# Fitting an antibody to the helical face of a RelE/ParE toxin

How can one binder suit a surface where greasy leucine and valine side chains sit beside glutamines and charges of both signs? It must cover the nonpolar groups without leaving buried polar ones unpartnered. This largely helical site belongs to a RelE/ParE family toxin from a type II toxin-antitoxin system, and the binder is an antibody Fv.

Target sequence: MLRELLRLPRPVVERIQQTVESLSLDPRPPGAKKLTAREGYRVRVGNYRILYLVEDKSKLVRIYRLGDRKDVYR

Starting design: VH: QVQLVQSGAEVKKPGASVKVSCKGSGYEFRFYTMHWVRQAPGQRLEWIGEIRPHKGETKYNQKFKGRVTLTVDISASTAYMELSSLRSEDTAVYYCARDFTLLFASLDIWGQGTLVTVSS VL: DVVMTQSPLSLPVTPGEPASISCRSSQSIPPGDHDNTLNWYLQKPGQSPQLLIYGISNRWWGVPDRFSGSGSGTDFTLKISRVEAEDVGVYYCMQKNKTSVTFGQGTKVEIK

Co-folded model of the target and the binder:
């Protein structure tokens, strides 16, 4: 995942970074969607999706998938 | 453009304090940890500490024995480093630098540096 | 504290030739994660340091592919396959863990 991020344009990765950090403050922002076929939530950054889990007891957000919308659910 | 712009050079006497500013632009300041690093003439880079702007959490290099205070003004997108009880060995260029935590790429953008000279 | 030791401290090079800089840590550095990393920086004359390599072997954006990083445990290496005049400056390795950030002494690379 991390090396693959460097293949993206830097402005896109900057937006992904900022989105990930904002989830630590509000893990269920207005743009978040609870997934039906798998655990967790997704948020959008342009054509990309970030899939994550929220552990409310420990207040942790765990990113488990990041990718282009057409590939990320596979 | 992501930039960090620091305040100008300072000349101080021993025992005084100095407060250096670092203004971030071109990114959302509150979401990026800010570090402070110094470089005395002919010496290696030396980490001073870090601050997470939106949480206010700090970590400090123990070497500075509580002489350093890191703060932020989020509305001004500015970080500050205050170093007290200055000594001649505190003469150095002081840098701010930010983290890029998603990539574990610490200190990805650096300010231009602020020379602090401590002399009697 | 993790002590970082570089060698050589001074490295005169001929343009077009390879260069290699060693960095040794006093404690083992695990493969890169959120709390542990090994990075390389270049400080060109009169400039602030710039990130070259993070997480042992990953080139930062805009860094030419003649730069490569490798290593594990306590031994790490930065290589420049063909040194160019623009590569002169002081190279630093750096480690970050949960408690602190420490830098090597620096290696001054210059044209001989």
């Amino acid at each position: 995942m991390l090396r693959e991020l460097l293949r993206l344009p830097r402005p896109v990765v900057e937006r992904i970074q900022q989105t990930v950090e904002s989830l630590s403050l509000d893990p269920r922002p207005p743009g978040a969607k609870k997934l039906t076929a798998r655990e967790g939530y997704r948020v959008r950054v342009g054509n990309y999706r970030i899939l994550y889990l929220v552990e409310d007891k420990s207040k942790l957000v765990r990113i488990y998938r990041l990718g282009d919308r057409k590939d990320v659910y596979r | 453009q992501v930039q960090l712009v620091q305040s100008g050079a300072e000349v101080k006497k021993p025992g005084a304090s100095v407060k250096v500013s670092c203004k971030g632009s071109g990114y959302e300041f509150r979401f990026y940890t800010m570090h402070w690093v110094r470089q005395a003439p002919g010496q290696r880079l030396e980490w001073i500490g870090e601050i997470r702007p939106h949480k206010g959490e700090t970590k400090y290099n123990q070497k500075f024995k509580g002489r350093v205070t890191l703060t932020v003004d989020i509305s001004a997108s500015t970080a500050y480093m205050e170093l007290s009880s200055l000594r001649s060995e505190d003469t150095a260029v002081y840098y701010c630098a930010r983290d890029f935590t998603l990539l574990f790429a610490s200190l990805d953008i650096w300010g231009q540096g602020t020379l602090v000279t401590v002399s009697s | 504290d993790v002590v970082m030791t570089q060698s050589p401290l001074s490295l005169p090079v001929t343009p077009g030739e390879p260069a290699s800089i060693s960095c040794r840590s006093s404690q083992s550095i695990p493969p890169g994660d959120h709390d542990n990393t090994l990075n390389w920086y270049l400080q060109k004359p009169g400039q602030s340091p710039q990130l070259l390599i993070y997480g042992i072997s990953n080139r930062w954006w805009g860094v030419p592919d003649r730069f490569s990083g490798s290593g594990s445990g306590t031994d790490f290496t930065l290589k420049i396959s063909r040194v160019e005049a623009e590569d002169v400056g002081v190279y630093y390795c750096m480690q970050k863990n949960k408690t602190s950030v420490t830098f090597g002494q620096g290696t001054k690379v210059e044209i001989k």

All structures and binding effects described here come from computation, not experiment. The prefixes H: and L: mark the antibody's heavy and light chains, each numbered sequentially, and target residues have no prefix. Each design is compared with the parent sequence, meaning the best one so far.

## The leucine patch and the central helix

Problem 1. What do H:F104->W in CDR-H3 and L:N58->Y in CDR-L2 do together?

Solution. Predicted binding is about the same, so the parent sequence stays. H:W104 rests against L2 as the phenylalanine does. L:Y58 packs against L2 and L6, whereas the asparagine only grazes R3 and L6. The added contact brings no evident benefit.

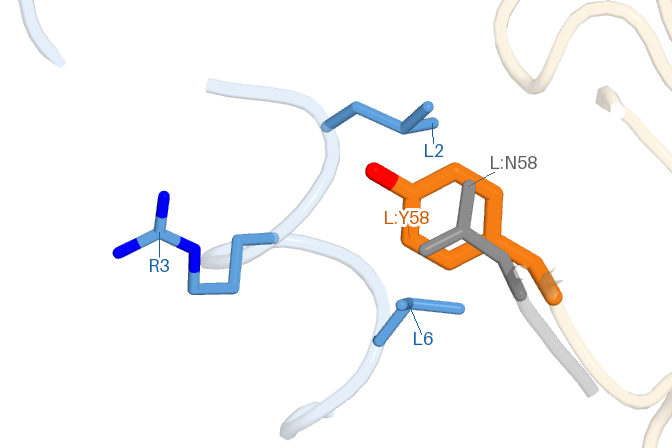
L:N58->Y beside target L2, R3 and L6, with the old side chain gray, the new one orange and target residues blue. These views use one predicted model apiece and draw its polar contacts as dashes; only those that persist from model to model count as bonds in the text.

Problem 2. How does H:F31->G in CDR-H1 fare with H:L102->F in CDR-H3?

Solution. The design underperforms in silico and is dropped. In the parent sequence, H:F31 covers Q18, E21 and S22, while H:L102 fits against L5, I16 and Q17. The variant cannot be placed reliably, so lost packing and crowding are only possible explanations.

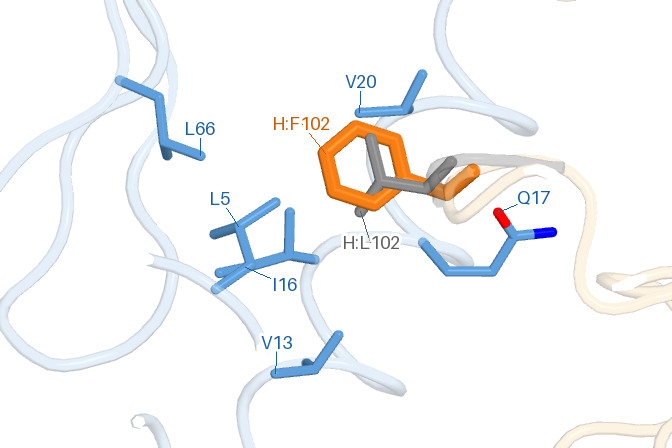
H:L102->F near target L5, V13, I16 and Q17.

Problem 3. What follows from H:E28->D in CDR-H1 and H:F100->L in CDR-H3?

Solution. A predicted gain makes this the parent sequence. H:D28 stays against Q18 and adds a hydrogen bond to it from its backbone. H:L100 keeps Q17 but gives up V13 and E14. Meanwhile H:L103 reaches V13 and H:F31 reaches L25, so the additions may outweigh the lost packing.

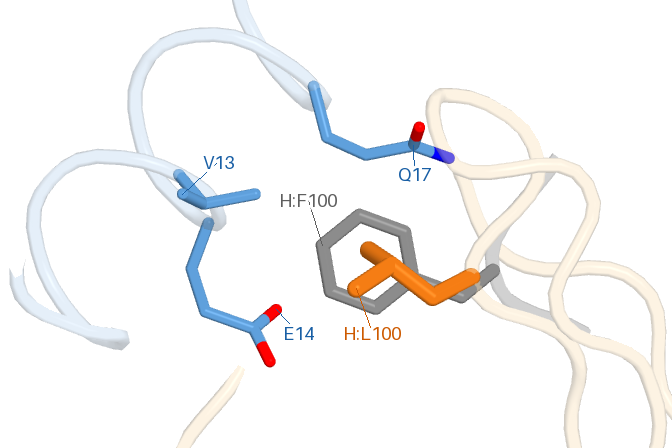
H:F100->L beside target V13, E14 and Q17.

Problem 4. What happens with H:L100->F and the framework mutation L:Y54->V?

Solution. The modelled interaction gets much stronger, and both mutations carry forward. The restored ring spans V13, E14 and Q17, plausibly covering the helix better than leucine. L:V54 touches L2, whereas the tyrosine touches L6. In CDR-H2, H:R52 gains a salt bridge to E21 and a hydrogen bond to S24, although H:D28 leaves Q18. Neither mutation can be credited alone.

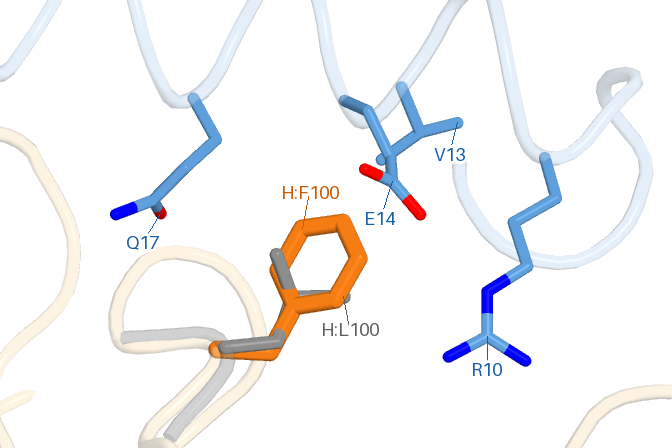
H:L100->F among target R10, V13, E14 and Q17.

Problem 5. How does the complex respond to H:D99->E and H:L103->Y in CDR-H3?

Solution. The pair is predicted to destabilize it and is not kept. Either acid at H:99 merely brushes Q17. H:Y103 adds M1 to the leucine's contacts with L2 and L5, but H:F100 loses E14 and Q17. The bulkier tyrosine may disturb the loop's fit.

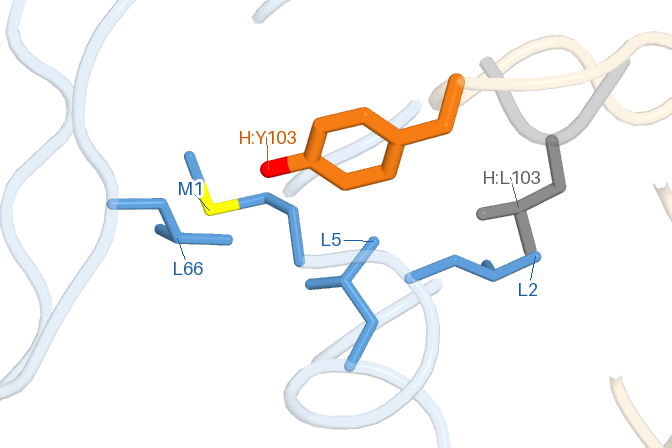
H:L103->Y near target M1, L2 and L5, with the old binder laid onto the new pose.

Problem 6. What is the effect of H:Y32->W in CDR-H1 with L:V54->T?

Solution. This design outperforms the parent sequence in silico and replaces it. H:W32 gives up the tyrosine's hydrogen bond to E14, bonds to Q18 instead, and lies across E14, Q17 and Q18. An indole offers a broad face and an NH donor, which may suit these long polar side chains. L:T54 keeps the L2 contact, and the H:D28 backbone regains Q18. The two mutations' shares are unresolved.

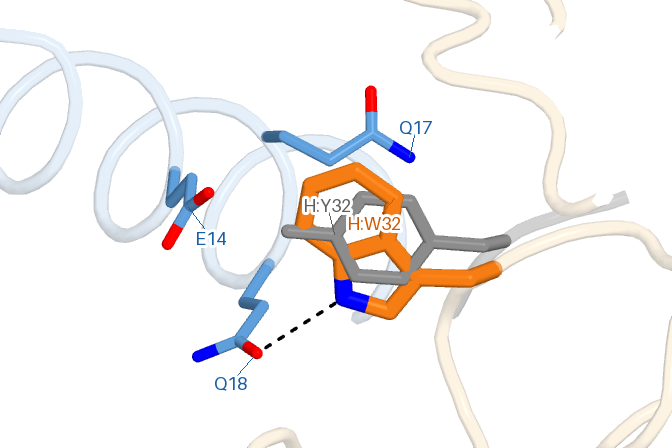
H:Y32->W against target E14, Q17 and Q18.

## The charged residues and their neighbours

Problem 7. What comes of H:R98->H in CDR-H3 and L:W61->V in CDR-L2?

Solution. The predicted loss is large, and the parent sequence stands. H:R98 forms a salt bridge with E14, while L:W61 hydrogen-bonds to the backbone of L6 and L8 and packs against L6, R10 and V13. Neither replacement holds a lasting contact. The binder shifts, and the salt bridge from H:D108 to R10 also goes.

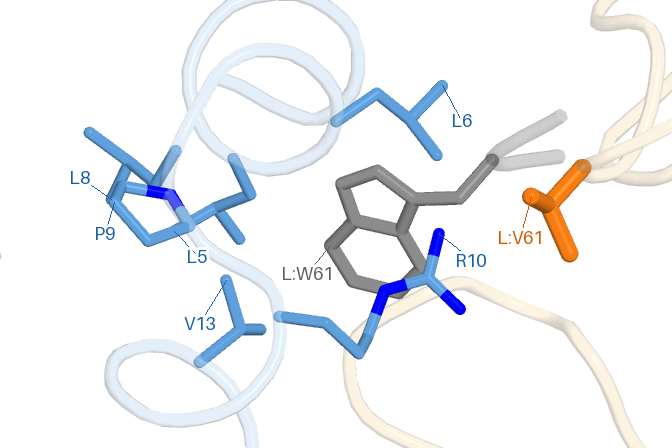
L:W61->V beside target L6, L8, R10 and V13.

Problem 8. How do H:F31->N and H:R98->W compare with the parent sequence?

Solution. By the model, this design is far less likely to bind, so it is discarded. H:N31 retains Q18 and E21 but loses S22, L25 and the backbone bond to Q17. Neutral H:W98 cannot replace the salt bridge to E14, and H:W32 also slips off that glutamate.

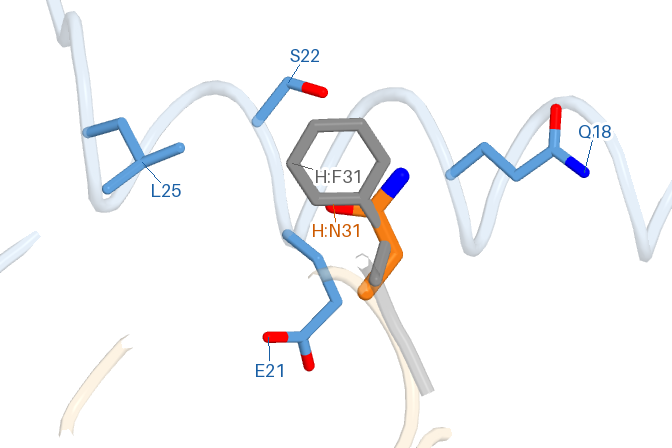
H:F31->N near target Q18, E21, S22 and L25.

Problem 9. What if H:R52->F accompanies H:F100->T?

Solution. The modelled interaction gets much weaker, and neither mutation is kept. H:F52 scarcely reaches E21 and lacks the arginine's means of bonding to E21 and S24. Small, polar H:T100 only skims Q17 and no longer covers V13 or E14.

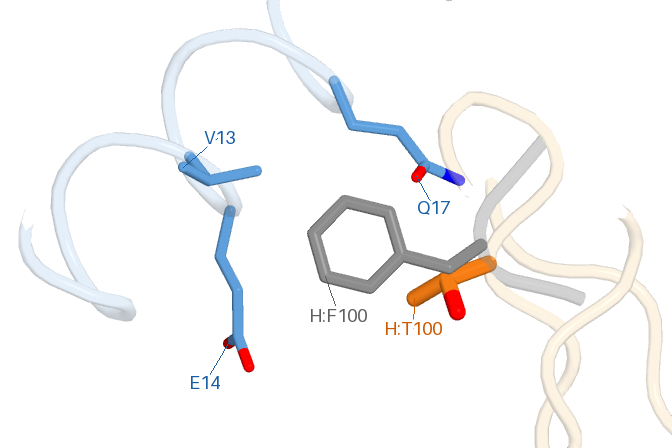
H:F100->T beside target V13, E14 and Q17.

## Around Q17 and the turn between the helices

Problem 10. What do H:L102->I and H:F104->Y change?

Solution. The design performs about equally in silico, leaving the parent sequence in place. H:I102 trades L5 for V20 while keeping I16, Q17 and its backbone bond to Q17. H:Y104 still meets L2. Both positions appear to tolerate close chemical relatives.

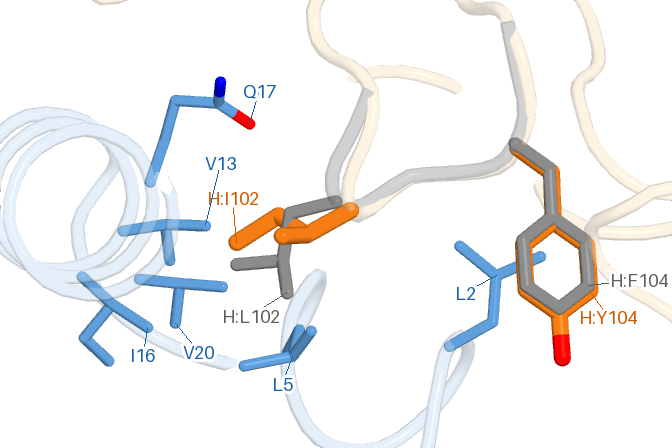
H:L102->I and H:F104->Y with target L2, L5, I16, Q17 and V20.

Problem 11. What results from H:W32->A with H:T101->L in CDR-H3?

Solution. A large predicted loss rules the pair out. Alanine is too short to take over the indole's contacts with E14, Q17 and Q18. H:L101 has no hydroxyl, and both the side-chain and backbone bonds from this position to Q17 disappear. H:D28 and H:F31 lose their backbone bonds too.

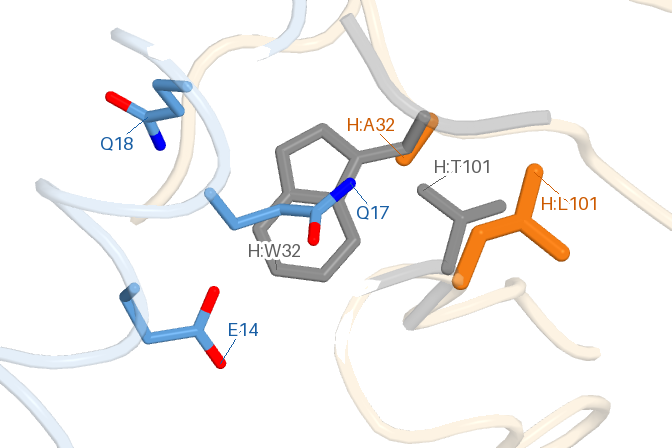
H:W32->A and H:T101->L near target E14, Q17 and Q18.

Problem 12. How does H:S106->A in CDR-H3 fare alongside L:W61->S?

Solution. It underperforms in silico and is set aside. L:S61 hydrogen-bonds to R10 but lacks the tryptophan's packing and bonds to the target backbone, and H:D108 loses its salt bridge. Neither residue at H:106 touches the target consistently, making L:61 the likelier cause, though an indirect effect remains possible.

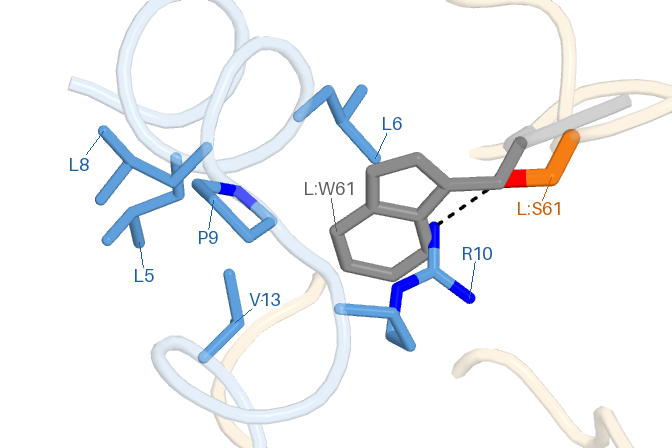
L:W61->S among target L6, L8, R10 and V13.

Problem 13. What does H:R52->L do in combination with H:F100->T?

Solution. The pair is predicted to destabilize the complex and is not adopted. H:L52 packs against E21 without pairing its charge, and H:T100 retains only Q17. The loss is milder than in design 9, which differs only at H:52, suggesting that leucine fits there better than phenylalanine.

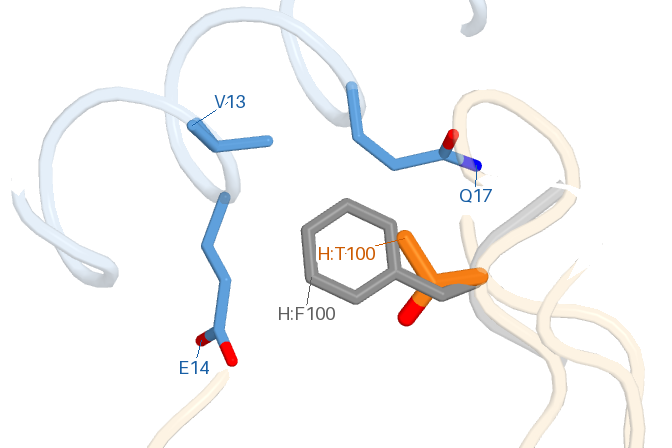
H:F100->T with target V13, E14 and Q17.

Problem 14. What happens when H:T101->R joins L:W61->S?

Solution. The modelled interaction weakens, so the parent sequence remains. H:R101 loses the threonine's bonds to Q17 and only grazes E21, forming no salt bridge despite the opposite charges. L:S61 again offers just a hydrogen bond to R10.

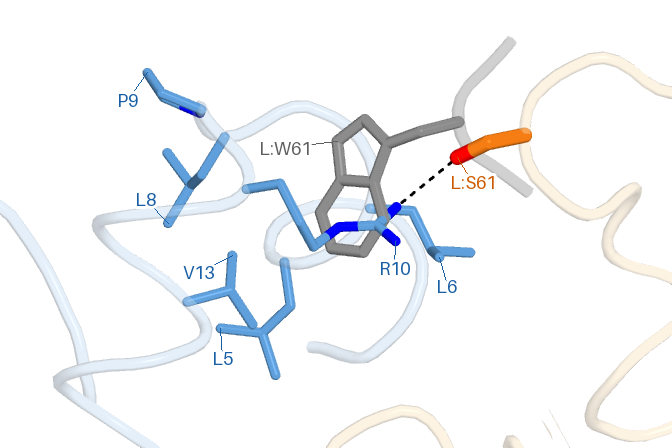
L:W61->S near target L6, L8, P9 and R10.

Problem 15. What is expected of H:W32->F with L:W61->S?

Solution. The model rates this design less likely to bind, and it is dropped. H:F32 still covers E14 and Q17 but has no donor for Q18. As in design 12, L:S61 bonds to R10 while H:D108 loses it. Because the other L:S61 designs also decline, the phenylalanine's own cost is unclear.

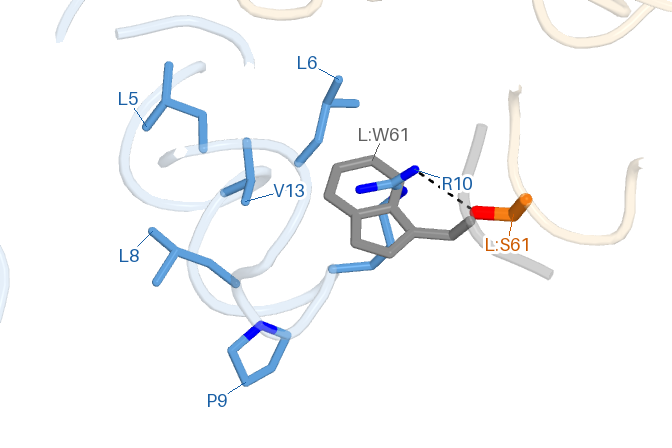
L:W61->S beside target L5, L6, R10 and V13.

Problem 16. How do H:F100->S and H:L102->Y affect the complex?

Solution. They are predicted to destabilize it greatly and are not kept. H:S100 touches only Q17. H:Y102 leaves L5, I16 and Q17 for V20 and E21, perhaps because its ring does not fit the leucine's place. Between them, H:T101 loses its bonds to Q17.

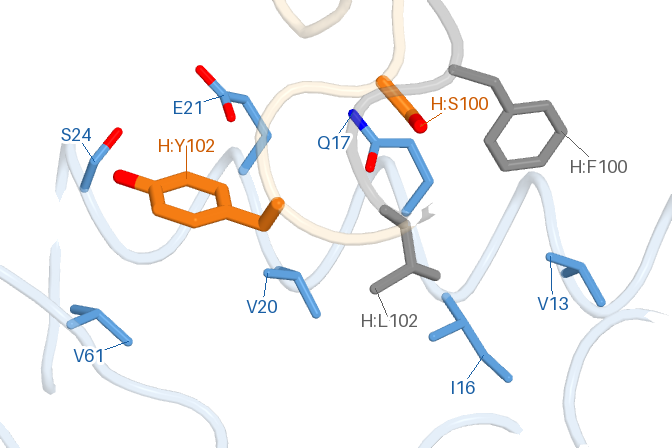
H:L102->Y and H:F100->S among target V13, I16, Q17, V20 and E21.

## The whole interface

Design 6 is the best overall, with a confidently modelled interface and a large predicted gain over the start. It carries H:E28->D, H:Y32->W and L:Y54->T.

Its sequence: VH: QVQLVQSGAEVKKPGASVKVSCKGSGYDFRFWTMHWVRQAPGQRLEWIGEIRPHKGETKYNQKFKGRVTLTVDISASTAYMELSSLRSEDTAVYYCARDFTLLFASLDIWGQGTLVTVSS VL: DVVMTQSPLSLPVTPGEPASISCRSSQSIPPGDHDNTLNWYLQKPGQSPQLLITGISNRWWGVPDRFSGSGSGTDFTLKISRVEAEDVGVYYCMQKNKTSVTFGQGTKVEIK

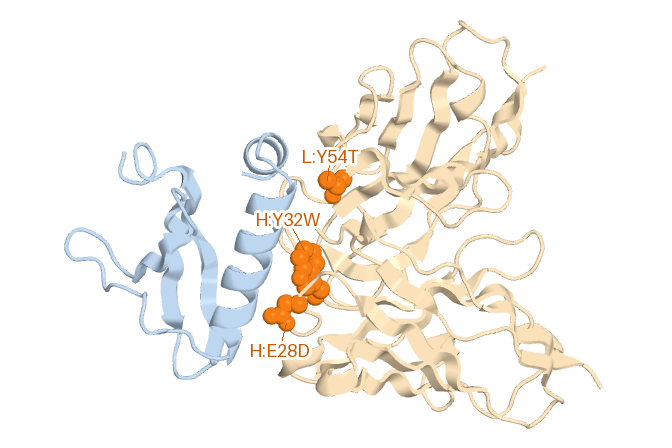
The whole final complex, with the target pale blue, the binder pale orange and side chains that differ from the start as orange spheres.

The predictions favor aromatic side chains along the central helix: H:F100 over V13, E14 and Q17, H:W32 with a donor for Q18, and H:F31 extending to L25. They also favor L:W61, which combines packing with bonds to the backbone of L6 and L8. The target's polar groups call for matched partners: H:R98 for E14, H:R52 for E21, H:D108 for R10 and H:T101 for Q17. Aliphatic residues appear to suit H:102 and H:103, and a compact side chain suits L:54, while H:104 accepts several aromatics.

Since every design changes two residues, these preferences are inferences. On that footing, the predictions argue against replacing the main aromatic contacts with small side chains, removing the paired arginines, or crowding H:101 to H:103 with bulkier residues.